# Side-Chain Chemistry at a Nanobody Interface with a Methylobacterium Protein

A binder at this site must cover greasy side chains while satisfying the polar groups among them. The target, an effector-associated domain-containing protein from Methylobacterium frigidaeris, presents a helix in which hydrophobic residues flank an aspartate, beside a loop bearing tyrosines, a serine and both kinds of charge. All structures and binding outcomes here come from computation, not laboratory measurement.

Target sequence: MGPSEPGTPHGRPSPDPVVILADLFPGGPSVTGIWERAGGDPSRLDASGDGNAQWRAALGKFRRGGGGANITAESLFAVVRDEYPKYSDLPALERALASLSPR

Starting nanobody: QVQLQESGGGLVQAGGSLRLSCAASGTTSDIVQMGWYRQAPGKERELVAGILFIGYTSYADSVKSRFTISRDNAKNTVYLQMNSLKPEDTAVYYCAALLRRSGDDIYWGQGTQVTVSS

Structure prediction before any mutation:
Amino acid sequence: MGPSEPGTPHGRPSPDPVVILADLFPGGPSVTGIWERAGGDPSRLDASGDGNAQWRAALGKFRRGGGGANITAESLFAVVRDEYPKYSDLPALERALASLSPR
Amino acid sequence: QVQLQESGGGLVQAGGSLRLSCAASGTTSDIVQMGWYRQAPGKERELVAGILFIGYTSYADSVKSRFTISRDNAKNTVYLQMNSLKPEDTAVYYCAALLRRSGDDIYWGQGTQVTVSS
């Protein structure tokens, strides 16, 4: 049930997207350029803390609609998929990001 | 740059078990995912099992409940425990690693043959 022992492939819990994003992009959303590439506004990001803290803050703003006019769950996922097309948990990440989006 | 060394393949009767190992060396701190793929004659290479650096595992439907991927405490050796083997599991099994900022590149081991006789 913890991160090292995930459930069955069928119906397993969505991973915390912060954990995945911080592992793939440990410098955070602004240092790596991923936020801007996804259509977000890097000037709205909190640069405090380590990459995990920065990702958590960024996704919090995203959930509230505050990450920039053009960032969506789909656009952020597409940038991640383009960077890591062979990452095995992309479907789970896609679902997790979609659940944060108000639309 | 990562080098992957597989071991543990061989010939086994149906219903038997094998354990594959894959040791990674080189710039292993950049690995975000390791896993096992297999390729049977005339078929495309397919993902069998994967383990993310953060610990999540995934399995192809055809092997779930029979195969278990795990790794050592140093996180640079992965294992595939294969139980209840069937002739259709016969394939060359490849260890694979995905690194940060590698794009669509995947690093492959040399492969190890698994043959399951009926």

Numbering is sequential along each chain, not by an antibody scheme. Each trial makes swaps in the binder and is compared with the parent sequence, the best design so far.

## CDR2 and CDR3 across the helix and loop

With Ile54Val + Tyr56Leu in CDR2, association with the target seems to deteriorate. Valine retains isoleucine's contacts with target Val19 and Asp23 but loses Ile20, while leucine still meets target Pro15. The pose shifts, and thinner hydrophobic coverage may be the cost.

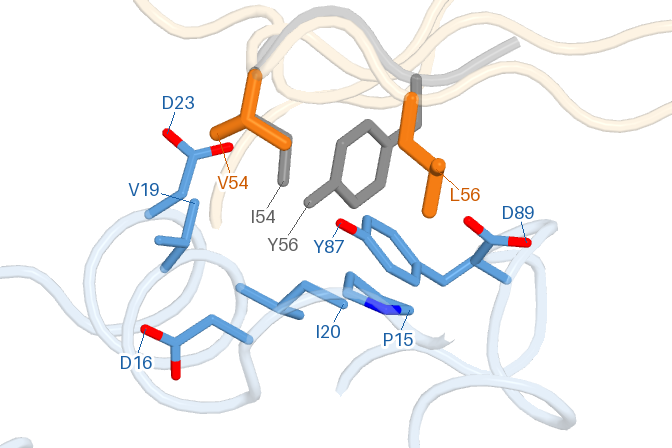
Ile54Val + Tyr56Leu near target Pro15, Val19, Ile20 and Asp23, with old side chains gray, new ones orange and target residues blue. Only one of the repeated predictions is pictured each time, with dashes for its possible hydrogen bonds; the text follows the consensus of the predictions, so the two can differ.

Against the parent sequence, Leu98Pro likely loses heavily on binding. This CDR3 leucine rests against target Lys86 and Tyr87, and without it the binder cannot be placed reliably. Proline probably both removes that packing and distorts the loop.

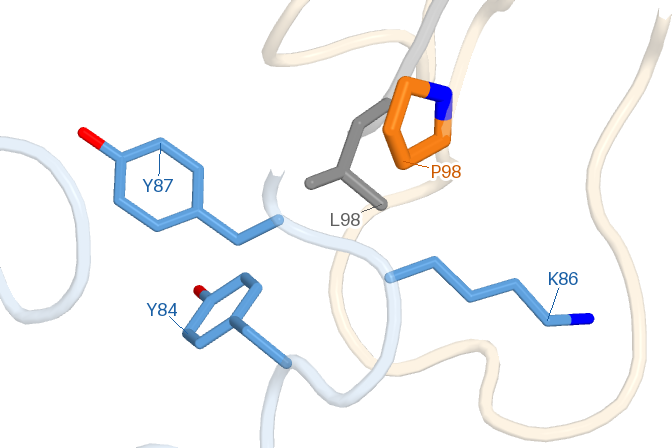
Leu98Pro beside target Tyr84, Lys86 and Tyr87.

Bearing Ile54Gly + Ser58Asn, the binder is predicted to bind much more strongly. Gly54 trades isoleucine's helix packing for a backbone hydrogen bond to target Asp23. Asn58 hydrogen-bonds to target Ser88 and contacts Asp89, where serine only grazed the surface. The pose shifts, bringing binder Leu52 onto target Ile20, although binder Gln33 loses its bond to the target Lys86 backbone. Glycine may permit a closer approach, but the swaps' contributions cannot be separated. Both enter the parent sequence.

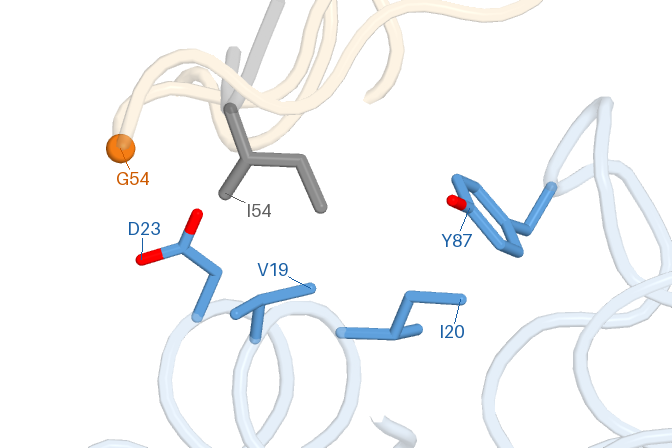
Ile54Gly beside target Val19, Ile20, Asp23 and Tyr87.

The model suggests that Leu52His + Asn58Phe leaves affinity far lower than before. No dependable pose emerges. Histidine puts a polar ring where leucine covered target Ile20, Asp23 and Tyr87, and phenylalanine cannot reproduce asparagine's hydrogen bond to target Ser88. Either could be responsible.

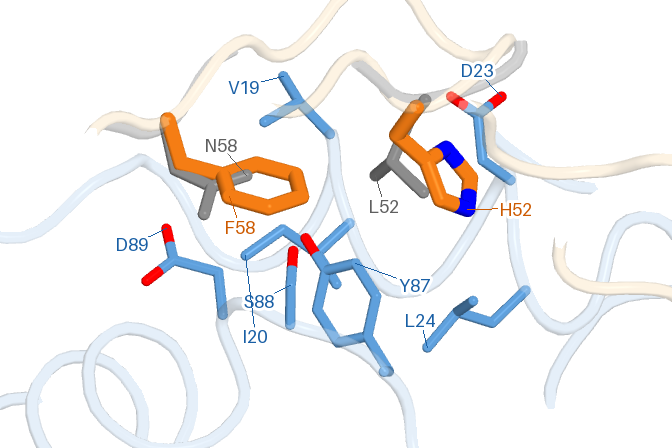
Leu52His + Asn58Phe laid onto the earlier pose, near target Ile20, Asp23, Tyr87 and Ser88.

## The CDR3 periphery

Predicted affinity after Arg101Gly is essentially unchanged. The arginine has no persistent target contact in this parent, and glycine's backbone hydrogen bond to target Tyr84 brings no evident benefit. The swap is not retained.

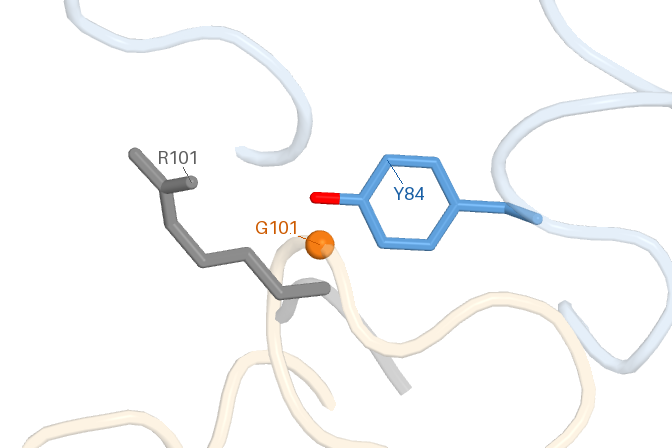
Arg101Gly beside target Tyr84.

Asp104Met likely makes the binder neither tighter nor looser. Both side chains lie against target Pro85, suggesting a contact indifferent to charge. Asp104 stays.

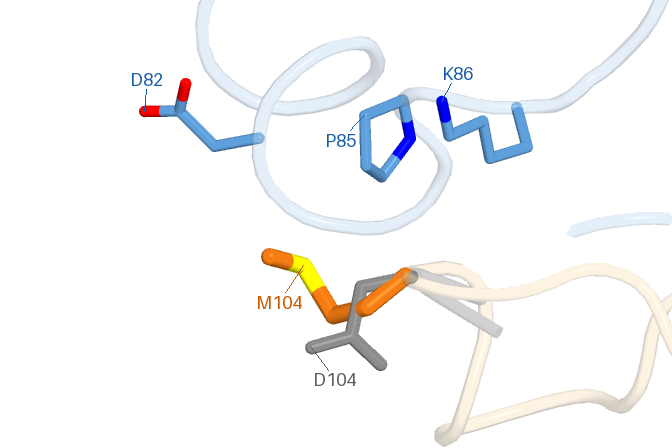
Asp104Met near target Asp82, Pro85 and Lys86.

## Contacts around target Asp89 and Asp23

With Tyr56Gln + Asn58Ile, association seems to deteriorate sharply. In the parent, Tyr56 spans target Pro15, Val19 and Ile20 and hydrogen-bonds to Asp89, whereas glutamine merely brushes Pro15 and Asp89. Isoleucine forfeits the hydrogen bond to target Ser88. CDR2 thus appears to lose both hydrophobic and polar anchorage.

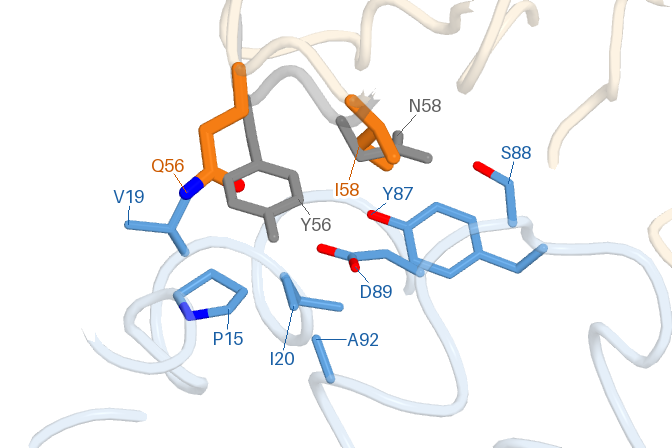
Tyr56Gln + Asn58Ile near target Pro15, Val19, Ile20, Ser88 and Asp89.

Against the parent sequence, Asn58Gln + Arg100Lys likely loses on binding. The longer amide adds hydrogen bonds around target Ser88 and Asp89. Lysine, however, rests on target Tyr84, abandoning arginine's bond to the Asp23 backbone and its contact with Pro26. Binder Val32 also leaves target Leu24. These losses may outweigh the added bonds.

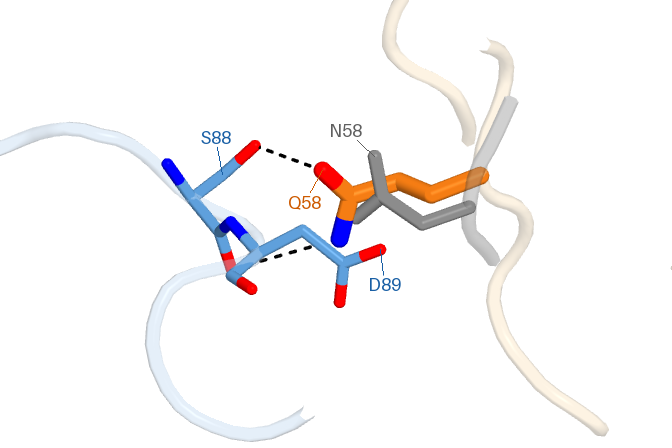
Asn58Gln beside target Ser88 and Asp89.

Bearing Tyr56Phe + Arg100Phe, the binder is expected to bind far less strongly. Phe56 preserves the packing against target Pro15, Val19 and Ile20 but lacks the hydroxyl that bonds to Asp89. Phe100 only skims target Leu24 and Tyr84, losing Asp23 and Pro26. Aromatic bulk apparently cannot replace these interactions.

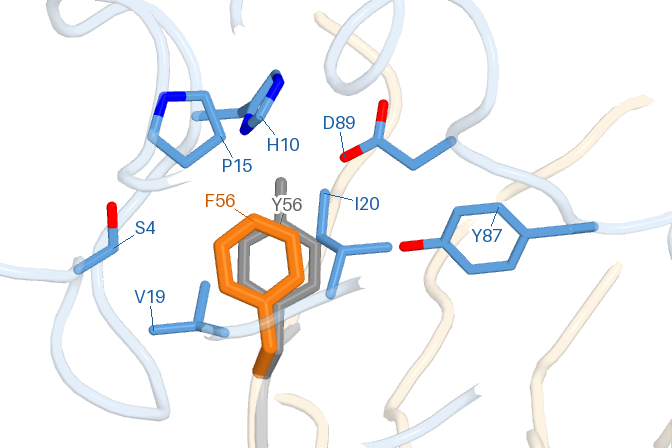
Tyr56Phe near target Pro15, Val19, Ile20 and Asp89.

## The surface around target Tyr87 and Ser88

The model suggests that Gln33Glu leaves affinity higher than before. Both CDR1 residues lie against target Tyr87 and hydrogen-bond to the backbone and side chain of Ser88, so the contacts do not explain the gain. A carboxylate may simply accept those bonds more strongly. Glu33 joins the parent sequence.

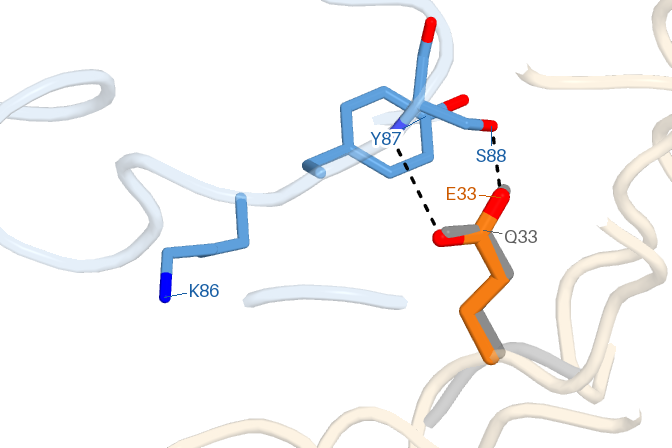
Gln33Glu beside target Lys86, Tyr87 and Ser88.

Predicted affinity after Gly50Asn + Gly55Arg is greatly reduced. Both CDR2 glycines make only marginal contact. Asn50 gains a hydrogen bond to target Ser88, while Arg55 finds no lasting partner. Despite new bonds elsewhere, binder Val32, Glu33 and Leu47 lose their packing against target Tyr84, Tyr87 and Ser88, respectively. The added side chains may disturb how the binder sits.

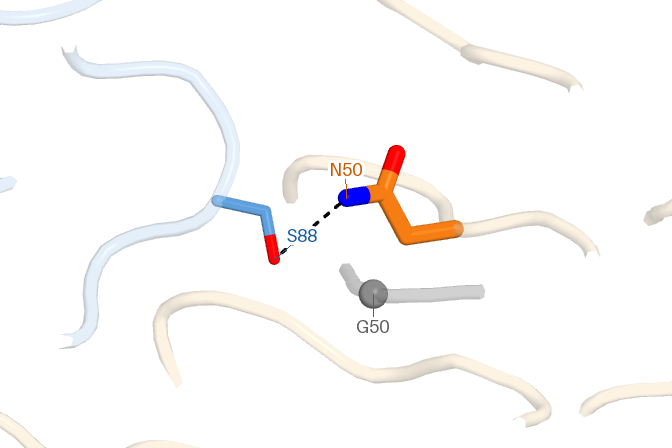
Gly50Asn beside target Ser88.

Asn58Tyr + Arg100Tyr likely makes the binder much looser. The model finds no convincing placement. Bulky rings replace the amide bonded to target Ser88 and the arginine bonded to the target Asp23 backbone, and their hydroxyls presumably cannot reproduce that geometry.

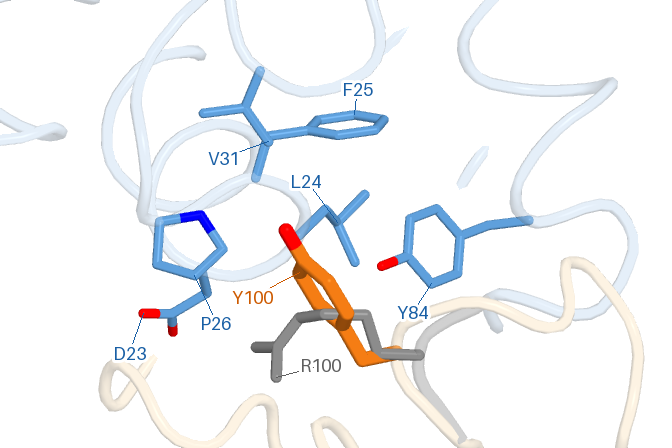
Arg100Tyr laid onto the earlier pose, near target Asp23, Leu24, Pro26 and Tyr84.

With Leu52Asn + Asp105Tyr, association seems to deteriorate severely, and the pose becomes uncertain. Binder Asp105 has no stable target contact, so suspicion falls on the polar amide replacing leucine against target Ile20 and Tyr87. An effect of tyrosine on CDR3 remains possible.

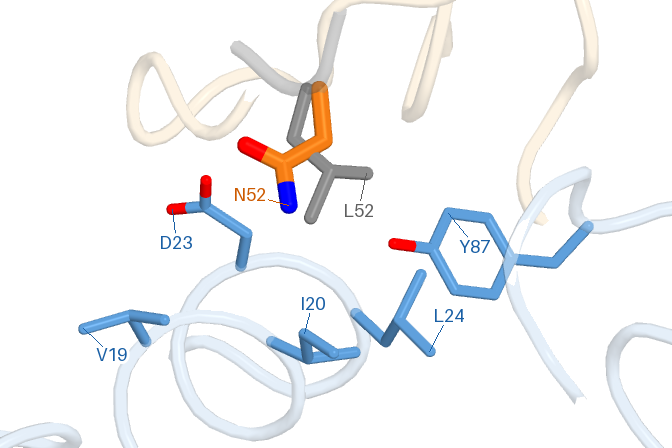
Leu52Asn laid onto the earlier pose, near target Ile20, Asp23 and Tyr87.

## Target Tyr84 and the helix face

Against the parent sequence, Gly103Pro likely ties on binding. Proline contacts target Tyr84 where glycine had no regular partner, and binder Arg100 gains hydrogen bonds to target Tyr84 and the Leu24 backbone. Why these bring no advantage is unclear, and Gly103 stays.

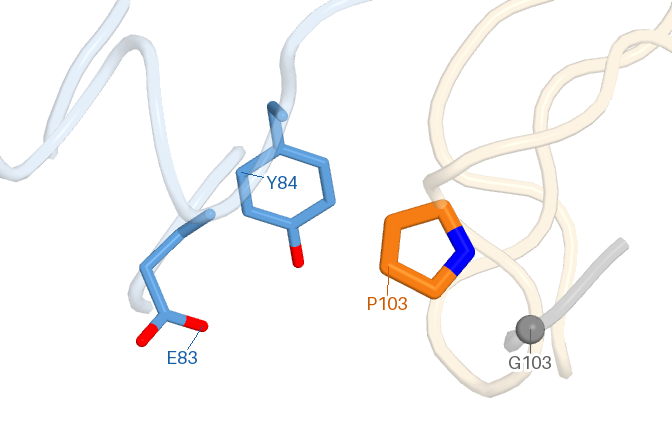
Gly103Pro near target Glu83 and Tyr84, with the old binder laid onto the new pose.

Bearing Glu33Asn + Tyr56Ile, the binder is predicted to bind much less strongly. Asn33 keeps the contacts with target Tyr87 and Ser88 but drops the charge. In a shifted pose, Ile56 reaches only target Val19, surrendering Pro15, Ile20 and Asp89. This looks like the larger loss, though both swaps may contribute.

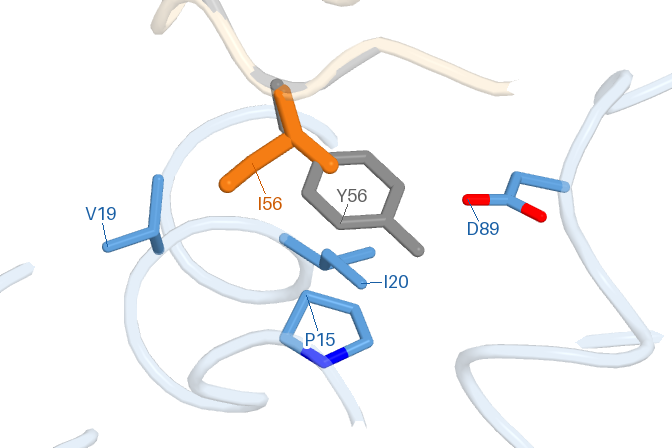
Tyr56Ile near target Pro15, Val19, Ile20 and Asp89, with the old binder laid onto the new pose.

The model suggests that Phe53Arg leaves affinity where it was. Like phenylalanine, arginine only grazes target Asp23, forming no salt bridge. Binder Asn58 gains a hydrogen bond to target Arg12 without apparent benefit, and the swap is not kept.

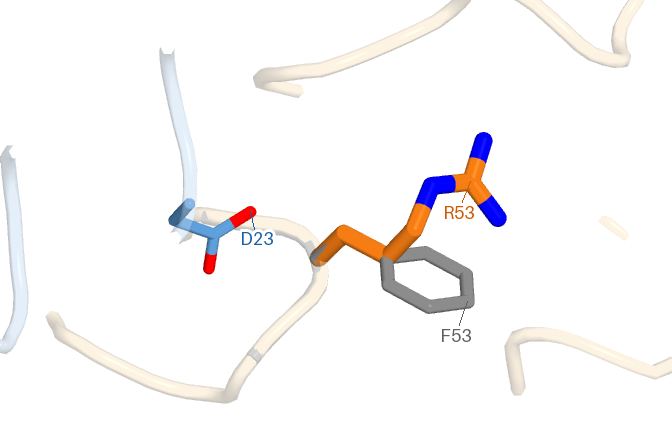
Phe53Arg beside target Asp23.

Predicted affinity after Tyr56Ser + Arg100Lys is greatly reduced. Ser56 hydrogen-bonds to target Asp23 but gives up tyrosine's hydrophobic coverage and its bond to Asp89. Lys100 loses target Asp23 and Pro26 and scarcely reaches Tyr84. The new bonds appear to be poor compensation.

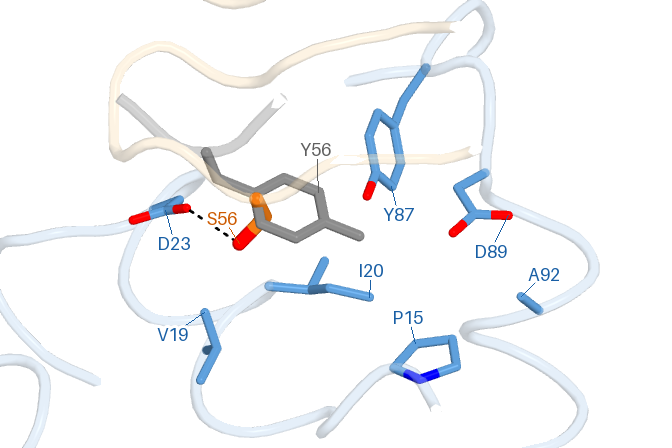
Tyr56Ser near target Pro15, Val19, Ile20, Asp23 and Asp89.

## The assembled interface

The best design carries Gln33Glu + Ile54Gly + Ser58Asn. It has a confidently modelled interface and is predicted to bind far better than the starting nanobody.

Final sequence: QVQLQESGGGLVQAGGSLRLSCAASGTTSDIVEMGWYRQAPGKERELVAGILFGGYTNYADSVKSRFTISRDNAKNTVYLQMNSLKPEDTAVYYCAALLRRSGDDIYWGQGTQVTVSS

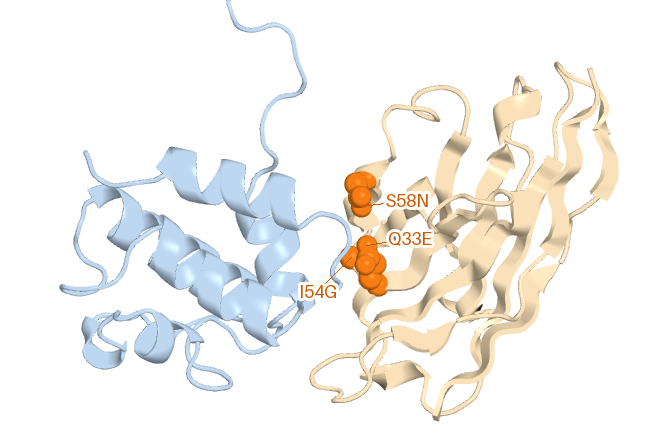
The final complex, target pale blue and binder pale orange, with side chains that differ from the start as orange spheres.

The predictions favor a hydrophobic center with well-placed polar contacts around it. Binder Leu52 bridges target Ile20 and Tyr87, while Leu98 and Val32 cover the target's tyrosine-bearing loop and Leu24. Tyr56 supplies both a ring for target Pro15, Val19 and Ile20 and a hydroxyl for Asp89. Target Asp23 is met by the backbone of Gly54 and the side chain of Arg100, and target Ser88 by the carboxylate of Glu33 and the amide of Asn58. The support for positions 52, 54, 56, 58 and 100 comes entirely from paired swaps, so their individual roles remain inferred.

The predictions disfavor polar residues at binder position 52, proline at 98, bulky or nonpolar residues at 58, replacing Tyr56 or Arg100, and filling in Gly50 and Gly55 together. Positions 53, 101, 103 and 104 tolerate the swaps tried, without predicted gain. Extra hydrogen bonds appear to offer little when established packing is lost.